A binder for this site had to cover a patch of leucine, isoleucine and aromatic side chains while accommodating the charges, hydroxyls and backbone groups around it. Burying nonpolar surface is generally favorable, but a polar group stripped of its water needs a new partner. The target was a Cro/C1-type HTH DNA-binding domain-containing protein from Flavobterium, and the binder was a helical miniprotein of 80 residues. Nothing here was measured; every structure and every effect on binding is a prediction.

Target sequence: MSNLDRRICDYIAKEWIGETQAKTEFALNHNIDEKTARRIYNDKNYTITLYTLNKICEARNIKLSEFFKLLEL

Starting binder: MKKKERKKILKIADKIVDAIVEVAVKSKDPDAVANEFYGFLDEAIQELKDNPEEEYAEDQIEIEIEFKAKLMAAFKKATN

Structure prediction before any mutation:
């Protein structure tokens, strides 16, 4: 069974944050808390909320519905 | 949360519900896909309850509950 919250956070961590980007820089550029950026990247138990996901998508100029299509849903 | 931001997110939720229902209905197992989203939303609600100091946590909980309710209703209508 696919774990959707893991797929979302893993996508953001791998594709948008990457291994070298400072989590403080990601947080600033996406209008979210640094704690949240660190949890997306490091916390396997974190479940992102729609509010936070929408902020990230808006900062990247992507509709939330389009984000779910990127996950092949 | 600002009233304008809340309204914007709820408007987006309607479009997302339609897209998710379409994905689920076209899938091999529509109930399984819908249940994945219900579980995701339940976990997000619990995350906010466990972290009440997060910005606008109570407003975010309301948004997640409303989104789940919209999705459940739309999916049931589409499969019944």
């Amino acid at each position: 069974m696919s774990n959707l919250d893991r797929r979302i956070c893993d996508y953001i961590a791998k594709e948008w944050i990457g291994e070298t980007q400072a989590k403080t820089e990601f947080a600033l550029n996406h209008n979210i808390d640094e704690k949240t950026a660190r949890r997306i990247y490091n916390d396997k138990n974190y479940t992102i909320t729609l509010y936070t996901l929408n902020k990230i998508c808006e900062a990247r100029n992507i509709k939330l519905s389009e984000f779910f299509k990127l996950l092949e849903l | 949360m600002k009233k304008k931001e809340r309204k914007k997110i709820l408007k987006i939720a309607d479009k997302i519900v339609d897209a998710i229902v379409e994905v689920a209905v076209k899938s091999k197992d529509p109930d399984a896909v819908a249940n994945e989203f219900y579980g995701f939303l339940d976990e997000a609600i619990q995350e906010l309850k466990d972290n009440p100091e997060e910005e606008y946590a109570e407003d975010q909980i309301e948004i997640e509950i409303e989104f789940k309710a919209k999705l459940m209703a739309a999916f049931k209508k589409a499969t019944n």

Each variant was made from the best design so far, called the parent, and compared with it. All changes were in the binder.

With E36I, F37I and E47R, all in helix 2, the predicted association with the target seemed to hold. I37 kept only a trace of the phenylalanine's contact with target L4, F68 and L73, while I36 settled against L4. R47 replaced a salt bridge to target R39 with a like-charge pairing, but gained hydrogen bonds to target T47. Gains and losses may have cancelled, and the starting design remained the parent.

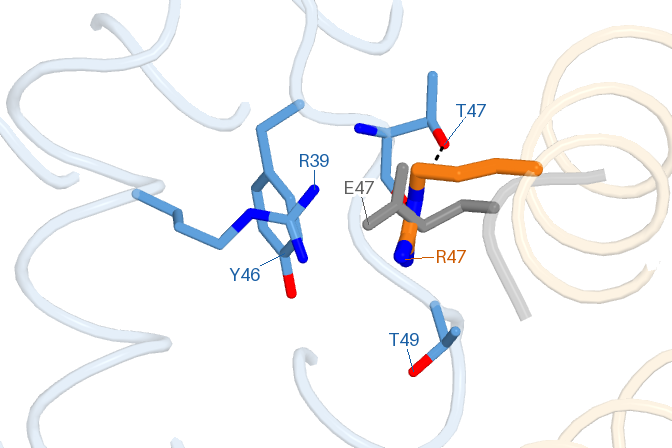
E47R beside target R39, Y46 and T47, with the old side chain in gray, the new one in orange and target residues in blue. Throughout, dashed lines are the polar contacts of just the one model drawn; a bond that most other predictions lack is treated as absent in the text.

For this binder, I9S in helix 1 was roughly binding-neutral in the prediction. Serine still touched target Y51, although binder M1 and Q60 lost contact with that ring. A large nonpolar side chain appeared dispensable here, and the parent was kept.

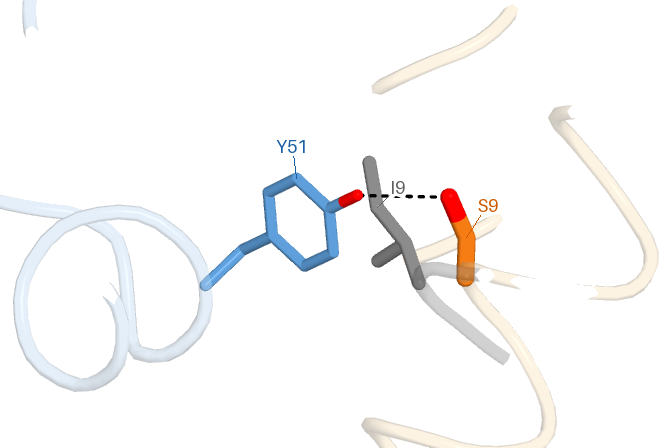
I9S beside target Y51, with the old binder laid onto the new pose.

E36Y in helix 2 gave a worse predicted binder. The glutamate had only grazed the target's N-terminus, whereas tyrosine lay against target L4 and L73 and hydrogen-bonded to the L4 backbone. These added contacts did not explain the decline.

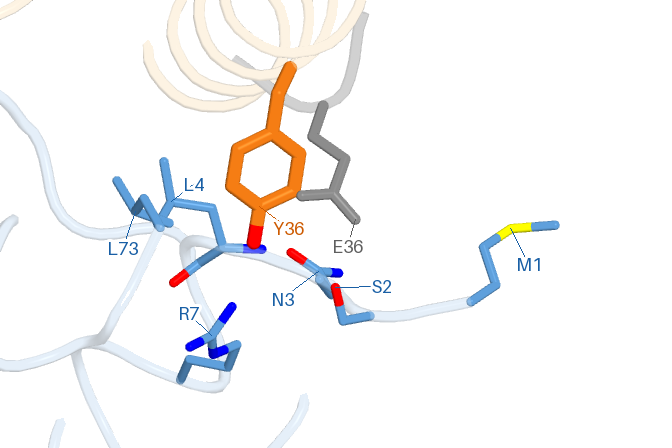
E36Y near target M1, S2, L4 and L73.

The likely effect of E64W in helix 3 was that binding got much weaker. E64 had rested on target T49 and L50 and hydrogen-bonded to the L50 backbone. The variant could not be placed reliably, so its contacts were unknown. Tryptophan is bulky and cannot replace a carboxylate as an acceptor, either of which might have mattered.

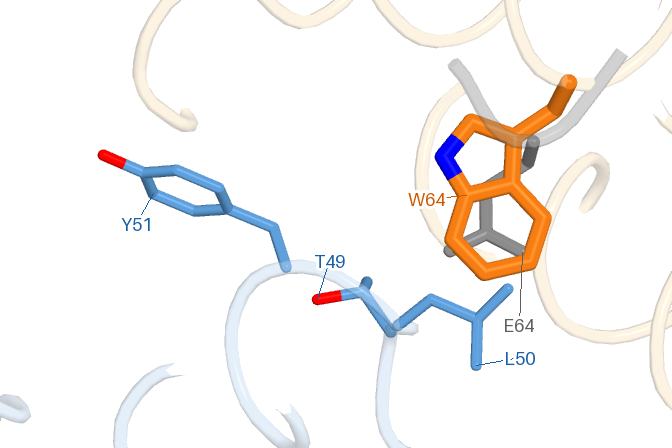
E64W with target T49, L50 and Y51.

With F40W in helix 2, the modelled association seemed to improve greatly. Both rings touched target L4, D5 and I8, but the indole also reached target L50, L53 and F68 and hydrogen-bonded to the backbone of target I48. It probably filled the nonpolar hollow more completely while its NH satisfied a carbonyl, which phenylalanine cannot do. This variant became the parent.

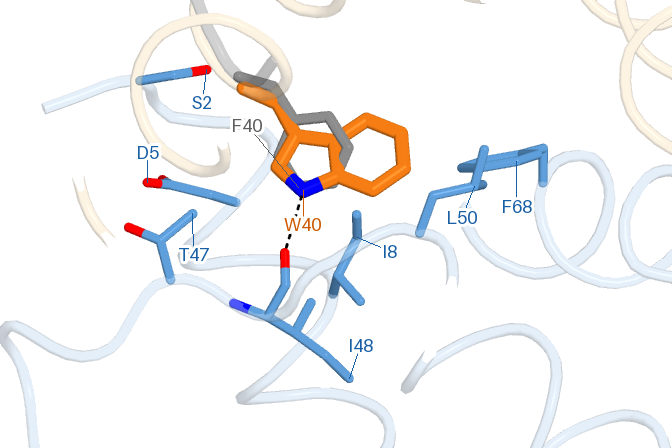
F40W among target D5, I8, I48, L50 and F68.

Together, V33F, F37D and L48H in helix 2 were predicted to hinder binding severely. In the parent, V33 had brushed target L73, F37 had covered target L4, F68 and L73, and L48 had touched target T49. No dependable structure emerged for the new complex. A charge facing the nonpolar patch was a plausible cause, but F37D was not tested alone.

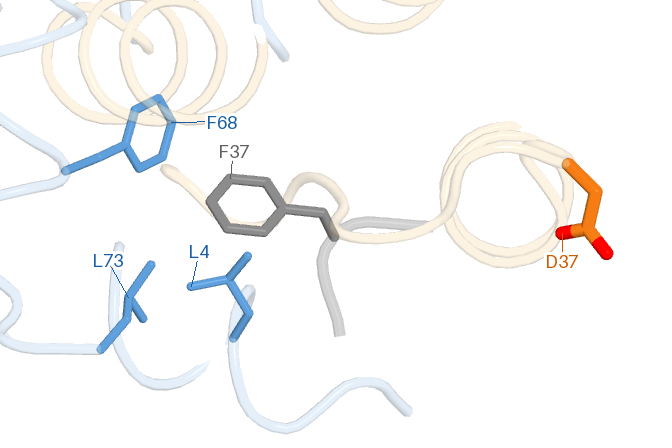
F37D near target L4, F68 and L73, with the variant laid onto the parent's pose.

A19F in helix 1 made a better binder by prediction. Alanine had reached only target S65, while the ring extended to target F68 and K69 as well. It presumably buried surface that a methyl group had left open, and the change was carried forward.

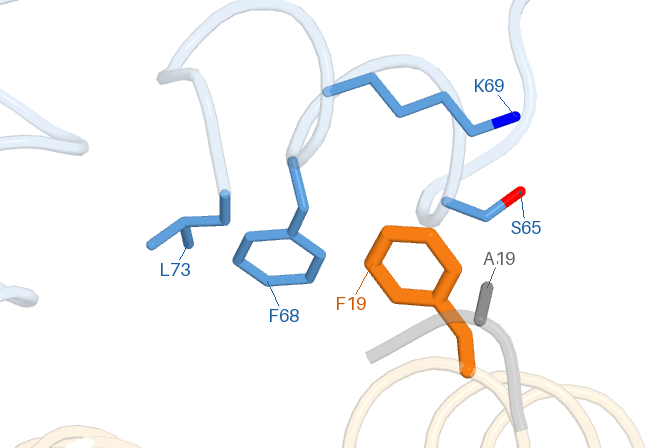
A19F beside target S65, F68 and K69.

The expected effect of F37I, E55M and Q60V was much weaker binding. I37 again gave up most of the ring's contacts. M55, in a loop, lost the salt bridge to target K55, and V60 in helix 3 touched target T49 without the glutamine's hydrogen bond. Since F37I had been tolerated in other company, the loss could not be assigned to it alone.

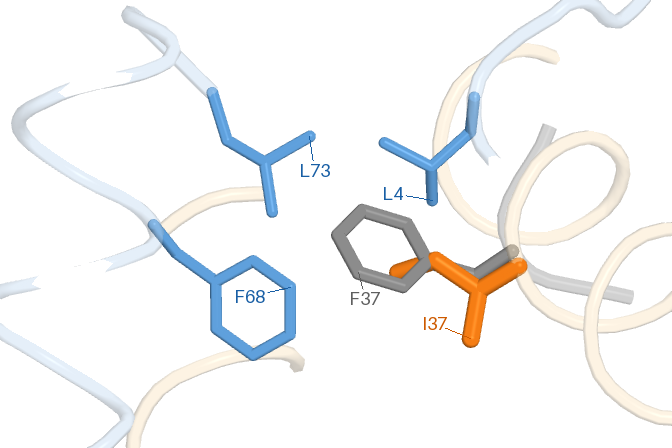
F37I with target L4, F68 and L73.

With I16L, A44D and E64W, one in each helix, the computed association seemed to deteriorate sharply. L16 kept target L64 and exchanged target S65 for L50. W64 lay on target L50 and Y51, while D44 took over hydrogen bonding to the L50 backbone, and binder Q60 lost its bond to target T49. E64W was the leading suspect, given its effect alone.

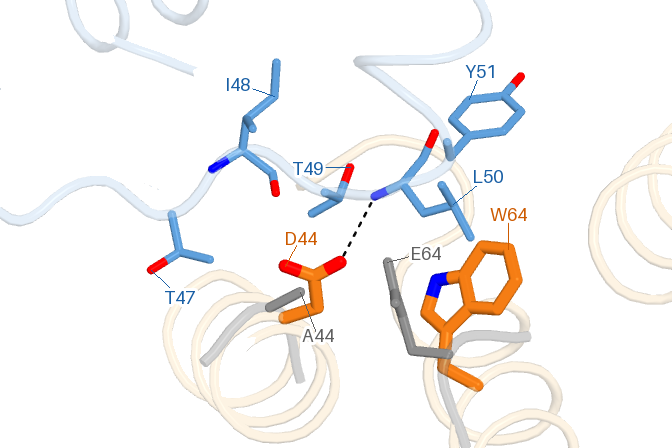
A44D and E64W near target T49, L50 and Y51.

For this binder, the reversal W40F greatly hindered predicted binding. The smaller ring lost target L50, L53 and F68, along with the bond to the backbone of target I48. Tryptophan's advantage therefore persisted with F19 present in the binder.

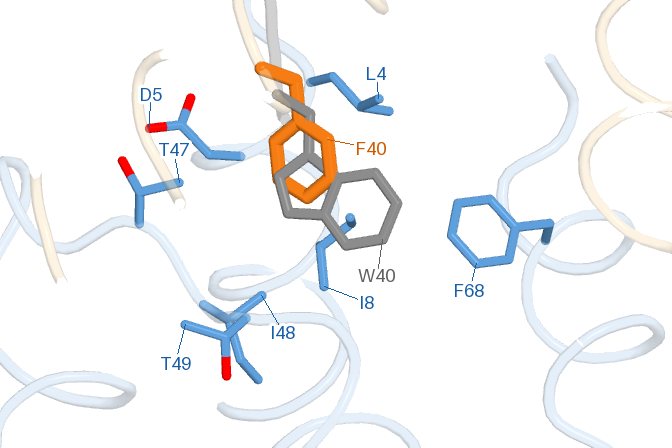
W40F among target L4, D5, I8, I48 and F68.

E5V, L48E and E64T yielded a far worse binder in the model. V5 in helix 1 lost a hydrogen bond to target Y51, and E48 scarcely reached target T49, where leucine had rested. T64 lost the bond to the backbone of target L50, probably being too short. This fitted a need for glutamate there, without isolating it.

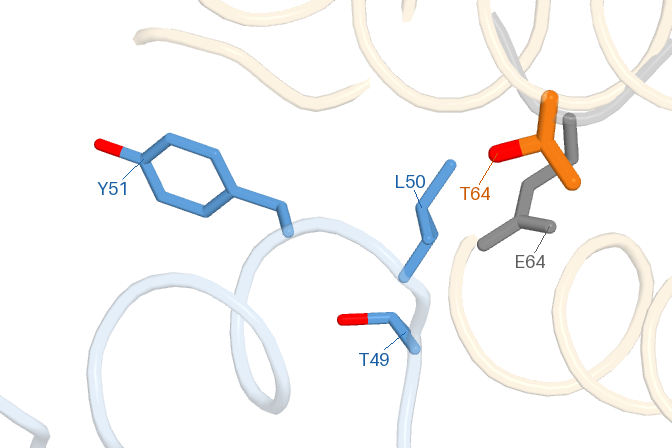
E64T with target T49, L50 and Y51.

The likely effect of Q60I was that binding got weaker. Isoleucine stayed against target Y51 but could not hydrogen-bond to target T49, and some contacts elsewhere shifted. The glutamine's amide appeared to supply something that nonpolar contact did not replace.

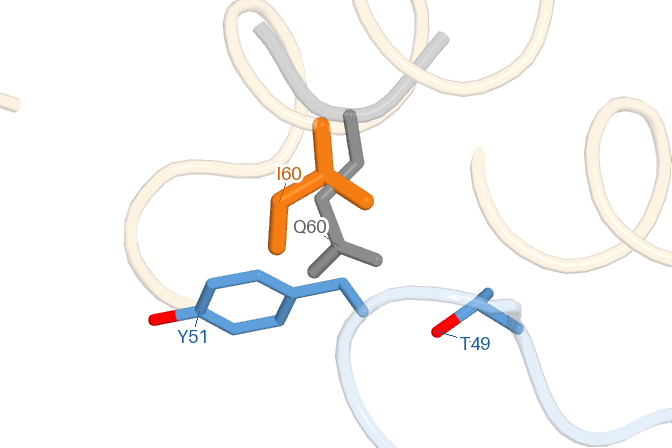
Q60I beside target T49 and Y51.

With F37Y, the predicted association seemed to deteriorate. Tyrosine retained target L4 and F68 and hydrogen-bonded to target E72, but both it and binder V23 lost contact with target L73. The hydroxyl may have cost more in nonpolar packing than its new bond repaid.

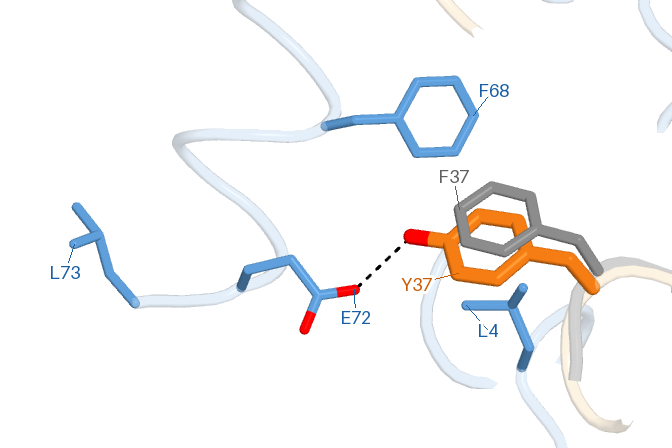
F37Y among target L4, F68, E72 and L73.

In combination, I12L, F19I and Q60K were computed to hinder binding badly. Position 12 in helix 1 remained marginal to the interface. I19 touched target L64 and S65 but lacked the ring's reach to F68 and K69, and K60 lost the hydrogen bond to target T49. Either loss could have contributed.

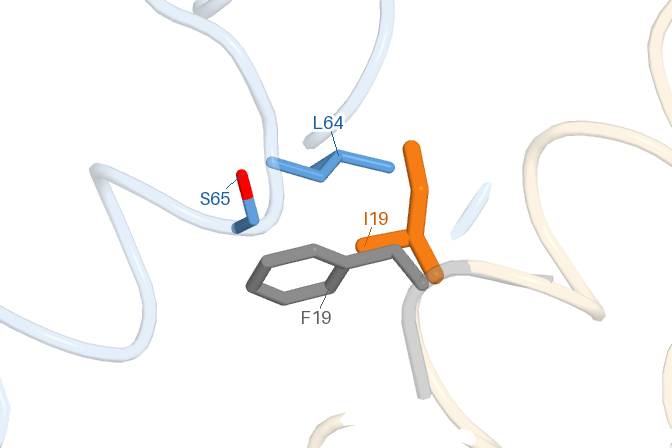
F19I near target L64 and S65, with the old binder laid onto the new pose.

E55R brought essentially no change in predicted binding. The salt bridge to target K55 disappeared, and arginine found no lasting partner. That loop ion pair was probably worth little, as is common where water competes. The parent stayed as it was.

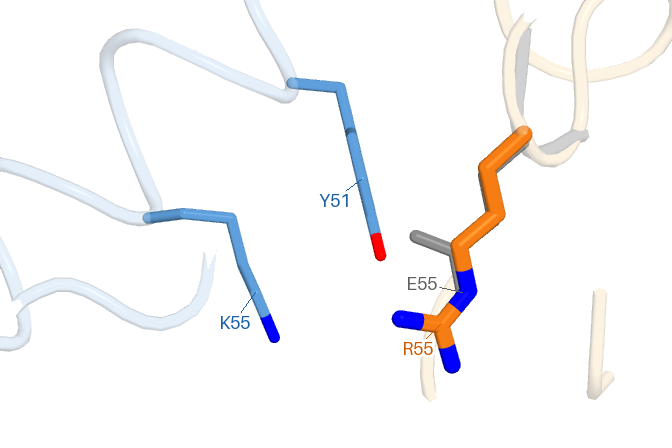
E55R with target Y51 and K55.

The expected effect of I9L, I16L and E43S was that binding got stronger. L9 added target L50 and N54 to its contact with Y51, and L16 traded target S65 for F68 while keeping L64. In helix 2, S43 hydrogen-bonded to target D5, where glutamate had placed a like charge. Both closer packing and relief of repulsion were plausible, but their shares were not separated. All three changes were kept.

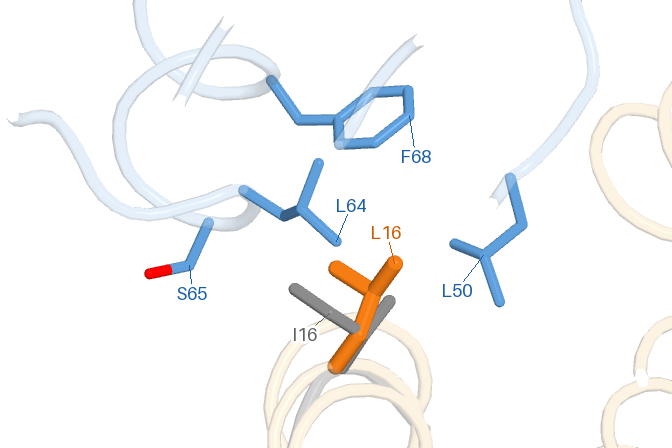
I16L among target L50, L64, S65 and F68.

This last variant was the best overall, carrying I9L, I16L, A19F, F40W and E43S. It was predicted to bind far better than the start, and its interface was modelled with confidence.

Final binder: MKKKERKKLLKIADKLVDFIVEVAVKSKDPDAVANEFYGWLDSAIQELKDNPEEEYAEDQIEIEIEFKAKLMAAFKKATN

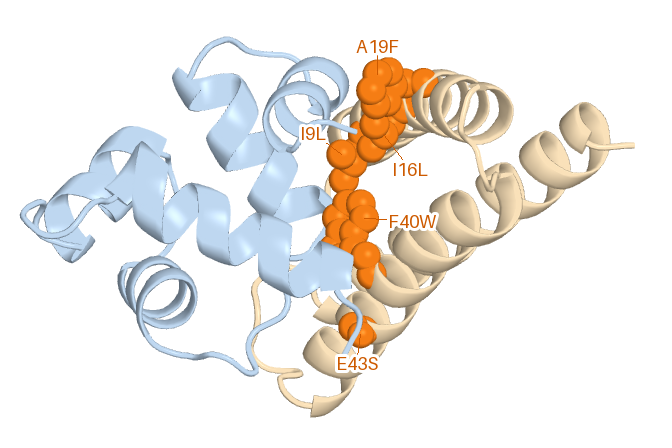
The whole final complex, with the target in pale blue, the binder in pale orange and side chains that differ from the start as orange spheres.

For this target, the predictions favored an aromatic core on the binder. The clearest preference was tryptophan at position 40, joining broad nonpolar contact to a backbone hydrogen bond. Phenylalanines at 19 and 37 also met target F68, although the loss of F37 was tolerated once. Leucines at 9 and 16, with a small neutral hydroxyl at 43 facing target D5, were favored as a set.

Beside that core, the predictions favored keeping binder Q60 and E64 as hydrogen-bond partners for target T49 and the L50 backbone, while the salt bridge from binder position 55 seemed expendable. They argued against a smaller ring at 40, tyrosine at 36 or 37, isoleucine at 60 and tryptophan at 64, and, less certainly, against a charge at 37.